# Substitutions in a minibinder against a halobacterial blue copper domain

The target is a blue (type 1) copper domain-containing protein from Halobacteria.

Target sequence: MTDQPRTSRRTALKLTGSALTATALAGCTGSLPGSGESKQKSSSKNKQKGKEIRLGAKQSGWQGGAPKSIKGKKNPTLTLQPGQKYTLTWESLDGKEHELYIVNKKDNPIVKSEDAEEKGKTVSTTFTASKKMVQYYCEYHPQSMRGNIKLQQK

Starting binder sequence: GQEEKMMLIMKNYKEIMMLLKELEGTNFDPELKNKRLNKSKESMMTVMKIYIEMMKEKDSDQRDWLLKMMIMLQKKIIMKIMKFMIKQEAKMNQ

Computed backbone of the complex, before any changes:
Amino acid sequence: MTDQPRTSRRTALKLTGSALTATALAGCTGSLPGSGESKQKSSSKNKQKGKEIRLGAKQSGWQGGAPKSIKGKKNPTLTLQPGQKYTLTWESLDGKEHELYIVNKKDNPIVKSEDAEEKGKTVSTTFTASKKMVQYYCEYHPQSMRGNIKLQQK
Amino acid sequence: GQEEKMMLIMKNYKEIMMLLKELEGTNFDPELKNKRLNKSKESMMTVMKIYIEMMKEKDSDQRDWLLKMMIMLQKKIIMKIMKFMIKQEAKMNQ
Repeated sequence: MTDQPRTSRRTALKLTGSALTATALAGCTGSLPGSGESKQKSSSKNKQKGKEIRLGAKQSGWQGGAPKSIKGKKNPTLTLQPGQKYTLTWESLDGKEHELYIVNKKDNPIVKSEDAEEKGKTVSTTFTASKKMVQYYCEYHPQSMRGNIKLQQK
Repeated sequence: GQEEKMMLIMKNYKEIMMLLKELEGTNFDPELKNKRLNKSKESMMTVMKIYIEMMKEKDSDQRDWLLKMMIMLQKKIIMKIMKFMIKQEAKMNQ
């Protein structure tokens, strides 16, 4: 029968094309052609992937994992160098919805991770640190899971 | 201003309640539906906690920041419910 009066929220669904990106994951298995895994690259002791930051996600707060200076700390301050590339990886420890944002002084997102809602799932985001970054937080728990970013001039 | 943000917060709250009621009335997989409902309700409780903090806050800039935080979370809740319903509707049409 009629499932719903014609409310305007249906018109906002025109953005559903984003949901099809999950099928694009299957497309990314388009395997590497034999163009030769260019083993050669400039001294790539993997520094190009960015400096590591690891966090655990709990509704009660982000849990520091790496580097050692933040290990075990709740909502640790992240010290970043503007211009430095970082790879931030977080793991869901409680199975609640989490999504990491890094924001500027106006609370506008600069970096957005993917979300996760299953315990044990990991999410990685690579970014270049910017002088505008002031805080990071979970979109779903923006007060309890919020930490500061300290910018260290080089 | 803050009055406009408060009106938007009330409007978004009503939209979320309508979406949750609509979701409850669907024939989607009960386990997936209940999971989506519970997660949305947990996020709504977080909005309420932020509201309570905003009511205690005396600094105008901090109140405005808390209001913005509530609105951003409400929009995420709405989007998650809508995306879930679209995905489930597409699944039933296969």

All structures here are computed models, and every effect on binding is a prediction rather than a measurement.

## Step 1: I86K

The substitution I86K brings a large predicted gain over the starting design and is carried forward. Ile86, in the binder's third helix, rests against target Leu13, whereas lysine finds no steady partner. The binder shifts, and its Met72 loses contact with target Tyr101. These lost contacts do not explain the gain.

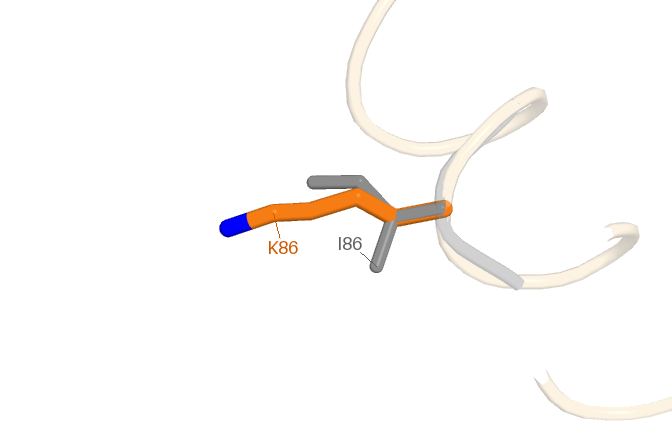
I86K, with the old binder laid onto the new pose, the old side chain gray and the new one orange; target residues, blue in the close-ups, are too distant to appear here. The close-ups each come from a single predicted structure, whose polar contacts are dashed; the text follows the consensus of the predictions, so the two can differ.

## Step 2: K39H

With K39H, the binder ranks better than the best design so far, and the histidine is kept. In the second helix, Lys39 lies against target Glu97 and Glu117 and hydrogen-bonds to the backbone of Gly95 and Glu117. His39, in a different pose, keeps the glutamate packing and adds target Lys96, without those hydrogen bonds. A compact, mostly neutral ring may suit these loops of mixed charge better than a flexible cation.

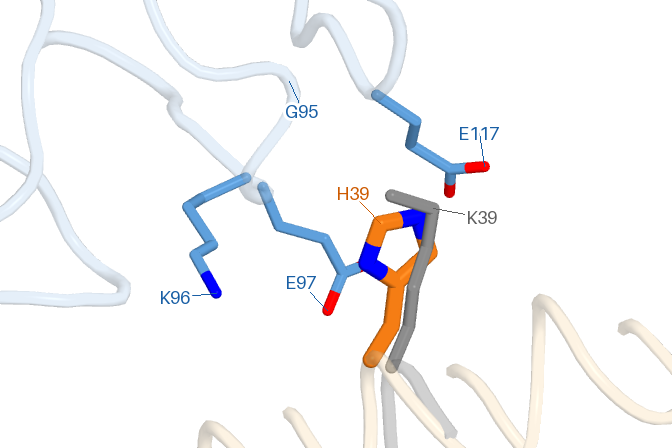
K39H beside target Gly95, Lys96, Glu97 and Glu117.

## Step 3: L66Y and K86I

Combining L66Y with K86I leaves the ranking about the same, and neither is kept. In the third helix, position 66 only grazes target Gln143 with either side chain, while the restored Ile86 meets target Leu13 and Lys14. As the pose shifts, binder Glu22 gains salt bridges to target Arg6 and Arg10, and binder His39 leaves target Lys96. Isoleucine at 86 thus appears tolerable in this setting, despite step 1.

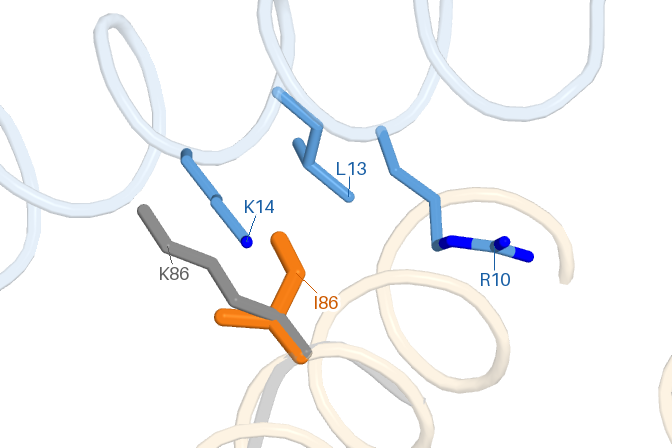
K86I near target Arg10, Leu13 and Lys14, with the old binder laid onto the new pose.

## Step 4: L73W and K80R

The pair L73W and K80R ranks far worse and is dropped. On the third helix, Leu73 sits against target Tyr140, and Lys80 forms salt bridges with target Glu97, Asp115 and Glu117. The variant cannot be placed reliably, so its contacts are unknown. Because arginine preserves the charge, tryptophan's bulk is a plausible cause, but the effects are not separated.

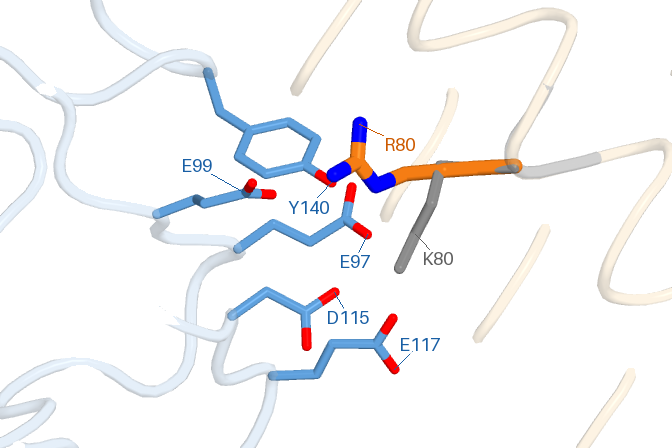
K80R laid onto the earlier pose, near target Glu97, Glu99, Asp115, Glu117 and Tyr140.

## Step 5: I50N

A large predicted loss follows from I50N, which is not kept. Ile50, in the second helix, lightly brushes target Pro142 and Gln143; with asparagine, the binding pose becomes uncertain. Such light contact hardly accounts for the size of the loss, though a polar amide may be a poor neighbor for the proline ring and may also weaken the helix.

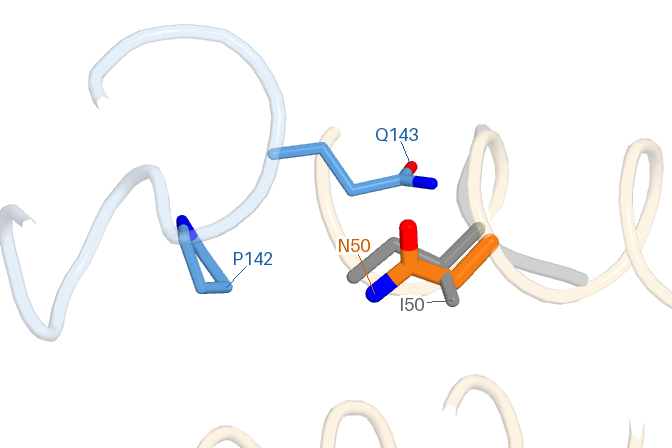
I50N laid onto the earlier pose, beside target Pro142 and Gln143.

## Step 6: I50L and E53S

Together, I50L and E53S rank higher, and both join the best design so far. On the second helix, Leu50 settles against target Pro142 and Gln143, which isoleucine only brushes, and Ser53 preserves the glutamate's hydrogen bond to Gln143.

In the shifted pose, binder Trp65 gains contact with target Pro142, Met69 trades target Gln143 for Tyr137, and Met72 reaches target Glu139, while His39 leaves target Lys96. Closer packing around the proline loop may underlie the gain, though neither substitution can be credited alone.

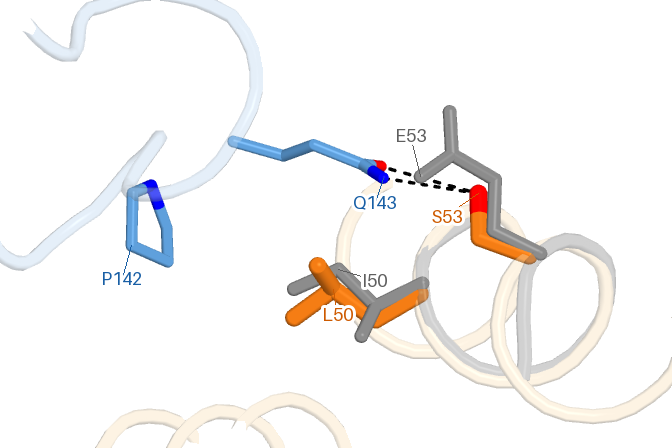
I50L and E53S beside target Pro142 and Gln143, with the old binder laid onto the new pose.

## Step 7: L66S and M72W

The predicted effect of L66S with M72W is strongly negative, so both are discarded. In the third helix, Leu66 only skims target Gln143, but Met72 fits against target Tyr101, Glu139 and Pro142. No dependable pose emerges for the variant. A rigid indole may not fit where methionine can bend, or serine may deprive the binder of internal packing.

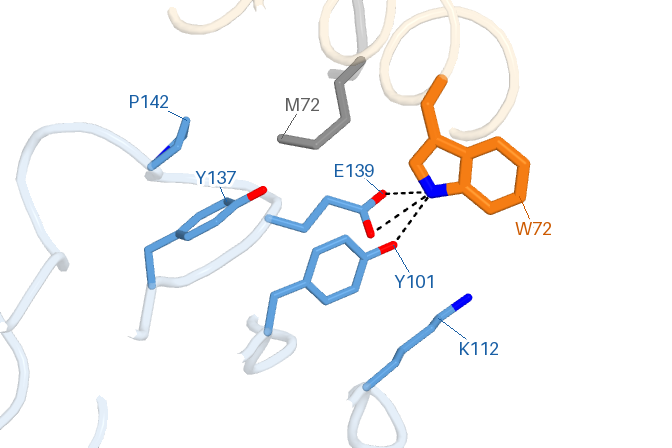
M72W with target Tyr101, Lys112, Tyr137, Glu139 and Pro142.

## Step 8: E22R and L73Y

A variant carrying E22R and L73Y ranks far lower and is set aside. Glu22, in the first helix, pairs with target Arg9 and Arg10, while Leu73 touches target Tyr140. The new contacts cannot be modeled with confidence. Arginine at 22 would face like charges, and tyrosine at 73 could crowd the target loop; either might suffice.

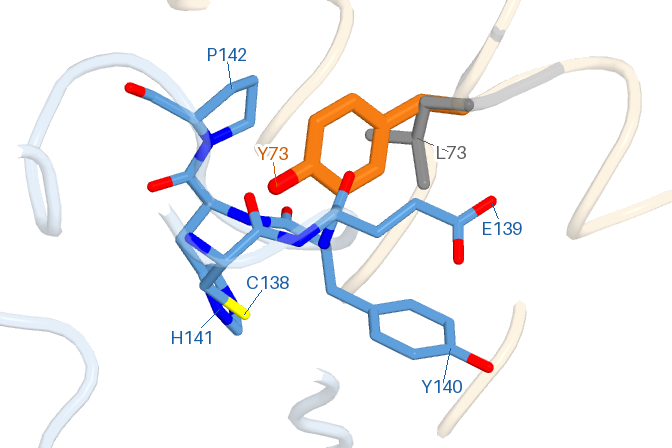
L73Y laid onto the earlier pose, beside target Cys138 through Pro142.

## Step 9: S43R

S43R produces a large predicted loss, and serine stays. From the second helix, Ser43 just reaches target Glu97 and Tyr140. Arginine might seem a natural partner for the glutamate, yet the variant has no reliable placement. There is probably too little room for a long side chain, whatever its charge.

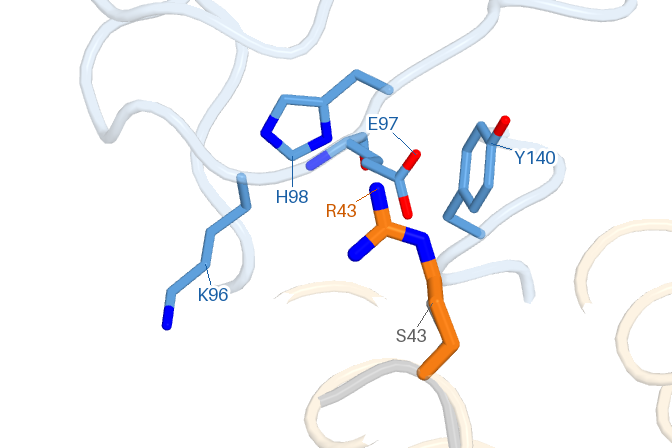
S43R laid onto the earlier pose, near target Lys96, Glu97, His98 and Tyr140.

## Step 10: H39L

H39L ranks worse than the best design so far and is not adopted. In the current pose, binder His39 lies against target Glu97 and Glu117 and hydrogen-bonds to the Glu117 backbone. Leucine retains the packing in a shifted pose, but its side chain cannot make that bond. Since Lys39 also bonds to this backbone yet ranks below histidine in step 2, shape and polarity probably both matter.

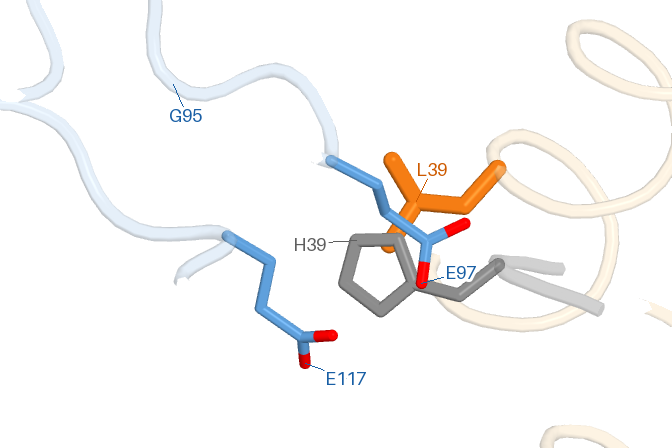
H39L beside target Gly95, Glu97 and Glu117.

## Step 11: T46H and M69W

With T46H and M69W, the design ranks far lower, and neither is retained. Thr46 in the second helix contacts target His141, and Met69 in the third lies against target Tyr137 and Pro142. The variant's pose is unresolved. Both substitutions bring larger, rigid rings toward the same stretch of target, suggesting crowding without showing which is responsible.

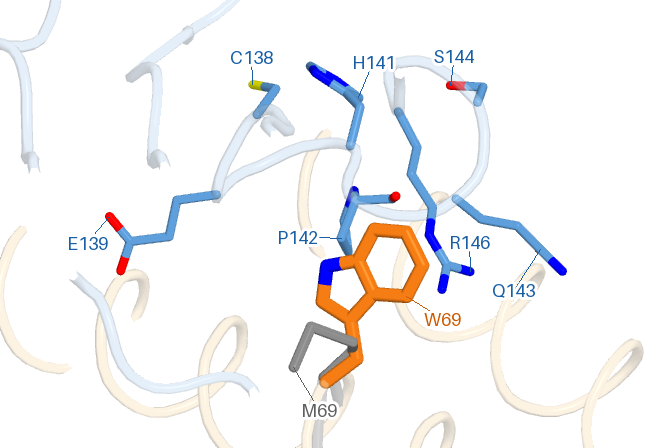
M69W laid onto the earlier pose, near target residues including His141, Pro142, Gln143 and Arg146.

## Step 12: R36Y and T46I

Pairing R36Y with T46I has a strongly negative predicted effect, and the pair is dropped. On the second helix, Arg36 forms salt bridges with target Glu97 and Glu117, and Thr46 meets target His141. The model gives no trustworthy arrangement for the variant. Tyrosine removes the charge facing the acidic loops, while isoleucine adds bulk and removes a hydroxyl; either could contribute.

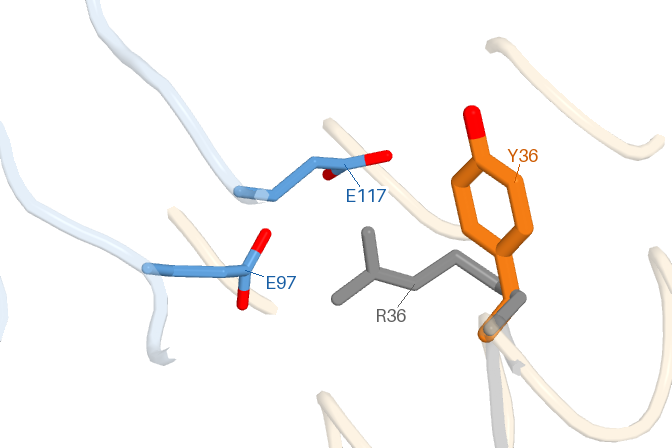
R36Y laid onto the earlier pose, beside target Glu97 and Glu117.

## Step 13: S43A

S43A gives a predicted loss, so serine again remains. The light contact of binder Ser43 with target Glu97 and Tyr140 disappears with alanine, and the pose shifts. Taken with S43R, this suggests that small size alone is insufficient and that the hydroxyl suits these polar neighbors, although serine shows no steady hydrogen bond to them here.

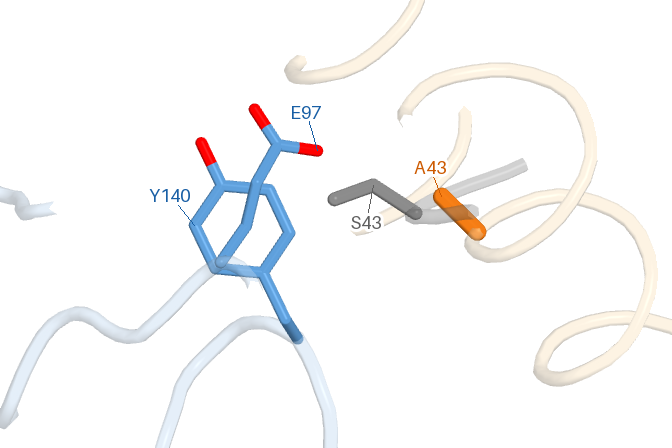
S43A beside target Glu97 and Tyr140.

## Step 14: L73Y and K75A

The combination of L73Y and K75A ranks far worse and is not carried forward. In the third helix, Leu73 packs against target Tyr140, whereas Lys75 has no lasting target contact. The variant cannot be positioned with confidence. Suspicion falls on the tyrosine, shared with step 8, although a role for Lys75 within the binder is not excluded.

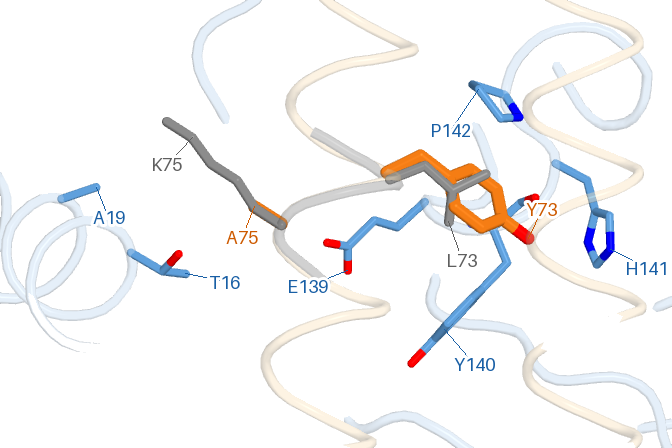
L73Y and K75A laid onto the earlier pose, with target Thr16, Ala19 and Glu139 through Pro142.

## Step 15: M18K and I78N

The predicted effect of M18K with I78N is roughly neutral, and the best design so far stands. Met18, in the first helix, touches target Arg9, a contact that lysine loses. Position 78, in the third, has no steady target partner before or after. As the pose shifts, binder Glu42 exchanges its hydrogen bond to target His141 for a salt bridge to Lys96. The Met18 contact seems dispensable, or its loss is offset.

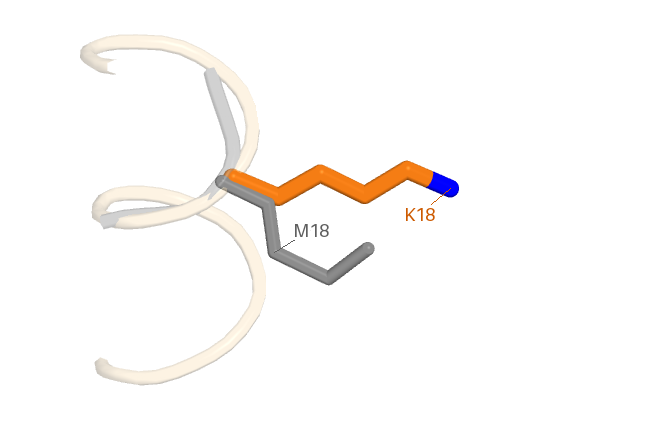
M18K, with the old binder laid onto the new pose and no target residue near enough to draw.

## Step 16: S53H

S53H ranks lower, and serine is retained. Both side chains hydrogen-bond to target Gln143, and histidine also packs against it. However, the binder shifts and its Met72 loses contact with target Glu139. The larger ring may gain local contact at the expense of the fit elsewhere.

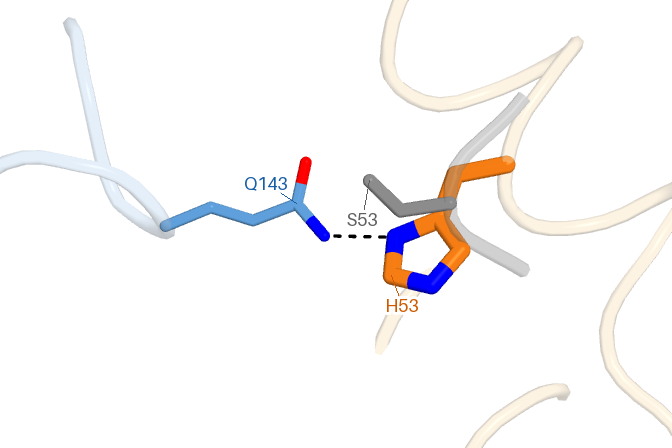
S53H beside target Gln143.

## Step 17: K76S

For K76S, the predicted loss is large, and lysine stays. Lys76, in the third helix, forms salt bridges with target Glu99 and Glu139 and lies along Glu139 and Tyr140. Serine keeps that packing and hydrogen-bonds to Glu139, but the salt bridges vanish. The pose shifts, and new contacts, including binder Glu42 with target Lys96, do not compensate. A long, positively charged side chain appears important here.

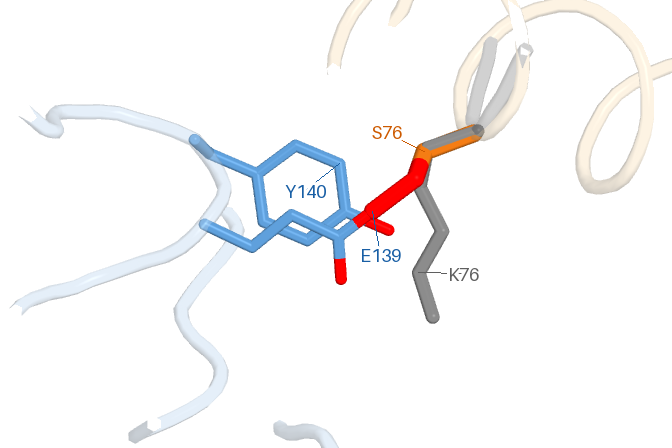
K76S beside target Glu139 and Tyr140, with the old binder laid onto the new pose.

## Step 18: L73F

On its own, L73F ranks far worse and is discarded. Binder Leu73 rests against target Tyr140, but phenylalanine yields no reliable pose despite being hydrophobic too. Shape or size is the likely obstacle, consistent with the paired substitutions that put tryptophan or tyrosine here.

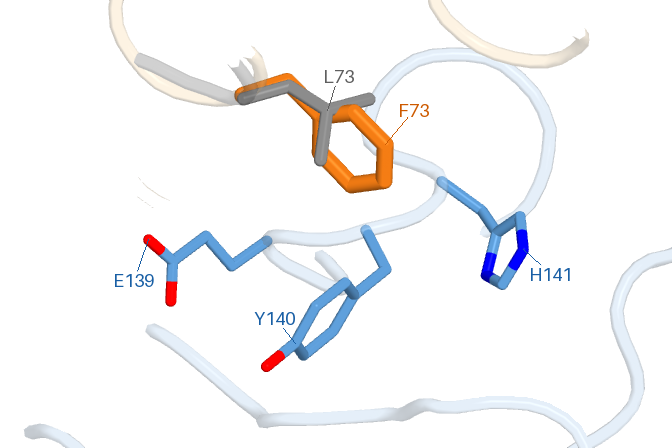
L73F laid onto the earlier pose, beside target Glu139, Tyr140 and His141.

## The resulting design

The best design overall is that of step 6, carrying K39H, I50L, E53S and I86K. It ranks far better than the start, and its interface is predicted with confidence.

Final binder sequence: GQEEKMMLIMKNYKEIMMLLKELEGTNFDPELKNKRLNHSKESMMTVMKLYISMMKEKDSDQRDWLLKMMIMLQKKIIMKIMKFMKKQEAKMNQ

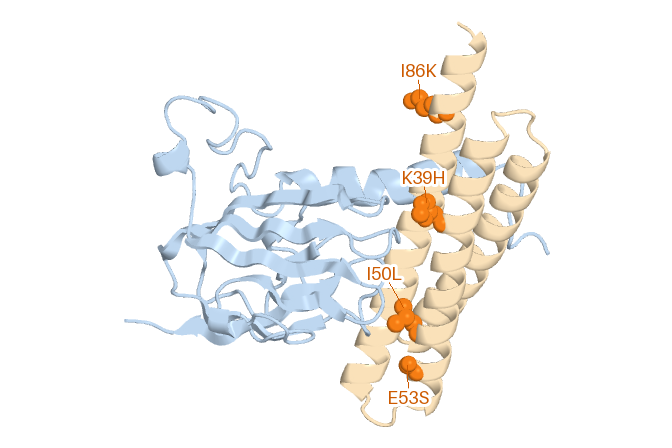
The whole final complex, with the target pale blue, the binder pale orange and side chains that differ from the start as orange spheres.

## What this target wants from a binder

The predictions favor positive charge facing the target's acidic loops. Binder Lys76, paired with target Glu99 and Glu139, has the clearest support. Binder Arg36 and Lys80 engage the patch around target Glu97 and Glu117, while binder Glu22 complements target Arg9 and Arg10, though none of these is varied alone.

Around target Tyr137 to Gln143, the models favor nonaromatic, hydrophobic side chains: binder Leu50, Met69, Met72 and Leu73. Alongside them, binder Thr46 meets target His141, and Trp65 packs against target Pro142 and Arg146 while hydrogen-bonding to Asp107. Compact polar residues are preferred on the second helix, with histidine at 39 and serine at 43 and 53. Lysine at 86 is favored in the starting background, for reasons the contacts leave open.

The predictions argue against aromatic rings at binder position 73, asparagine at 50, arginine at 43 and loss of the long cation at 76. Tryptophan at 69 or 72 is also suspect, on the evidence of paired substitutions only.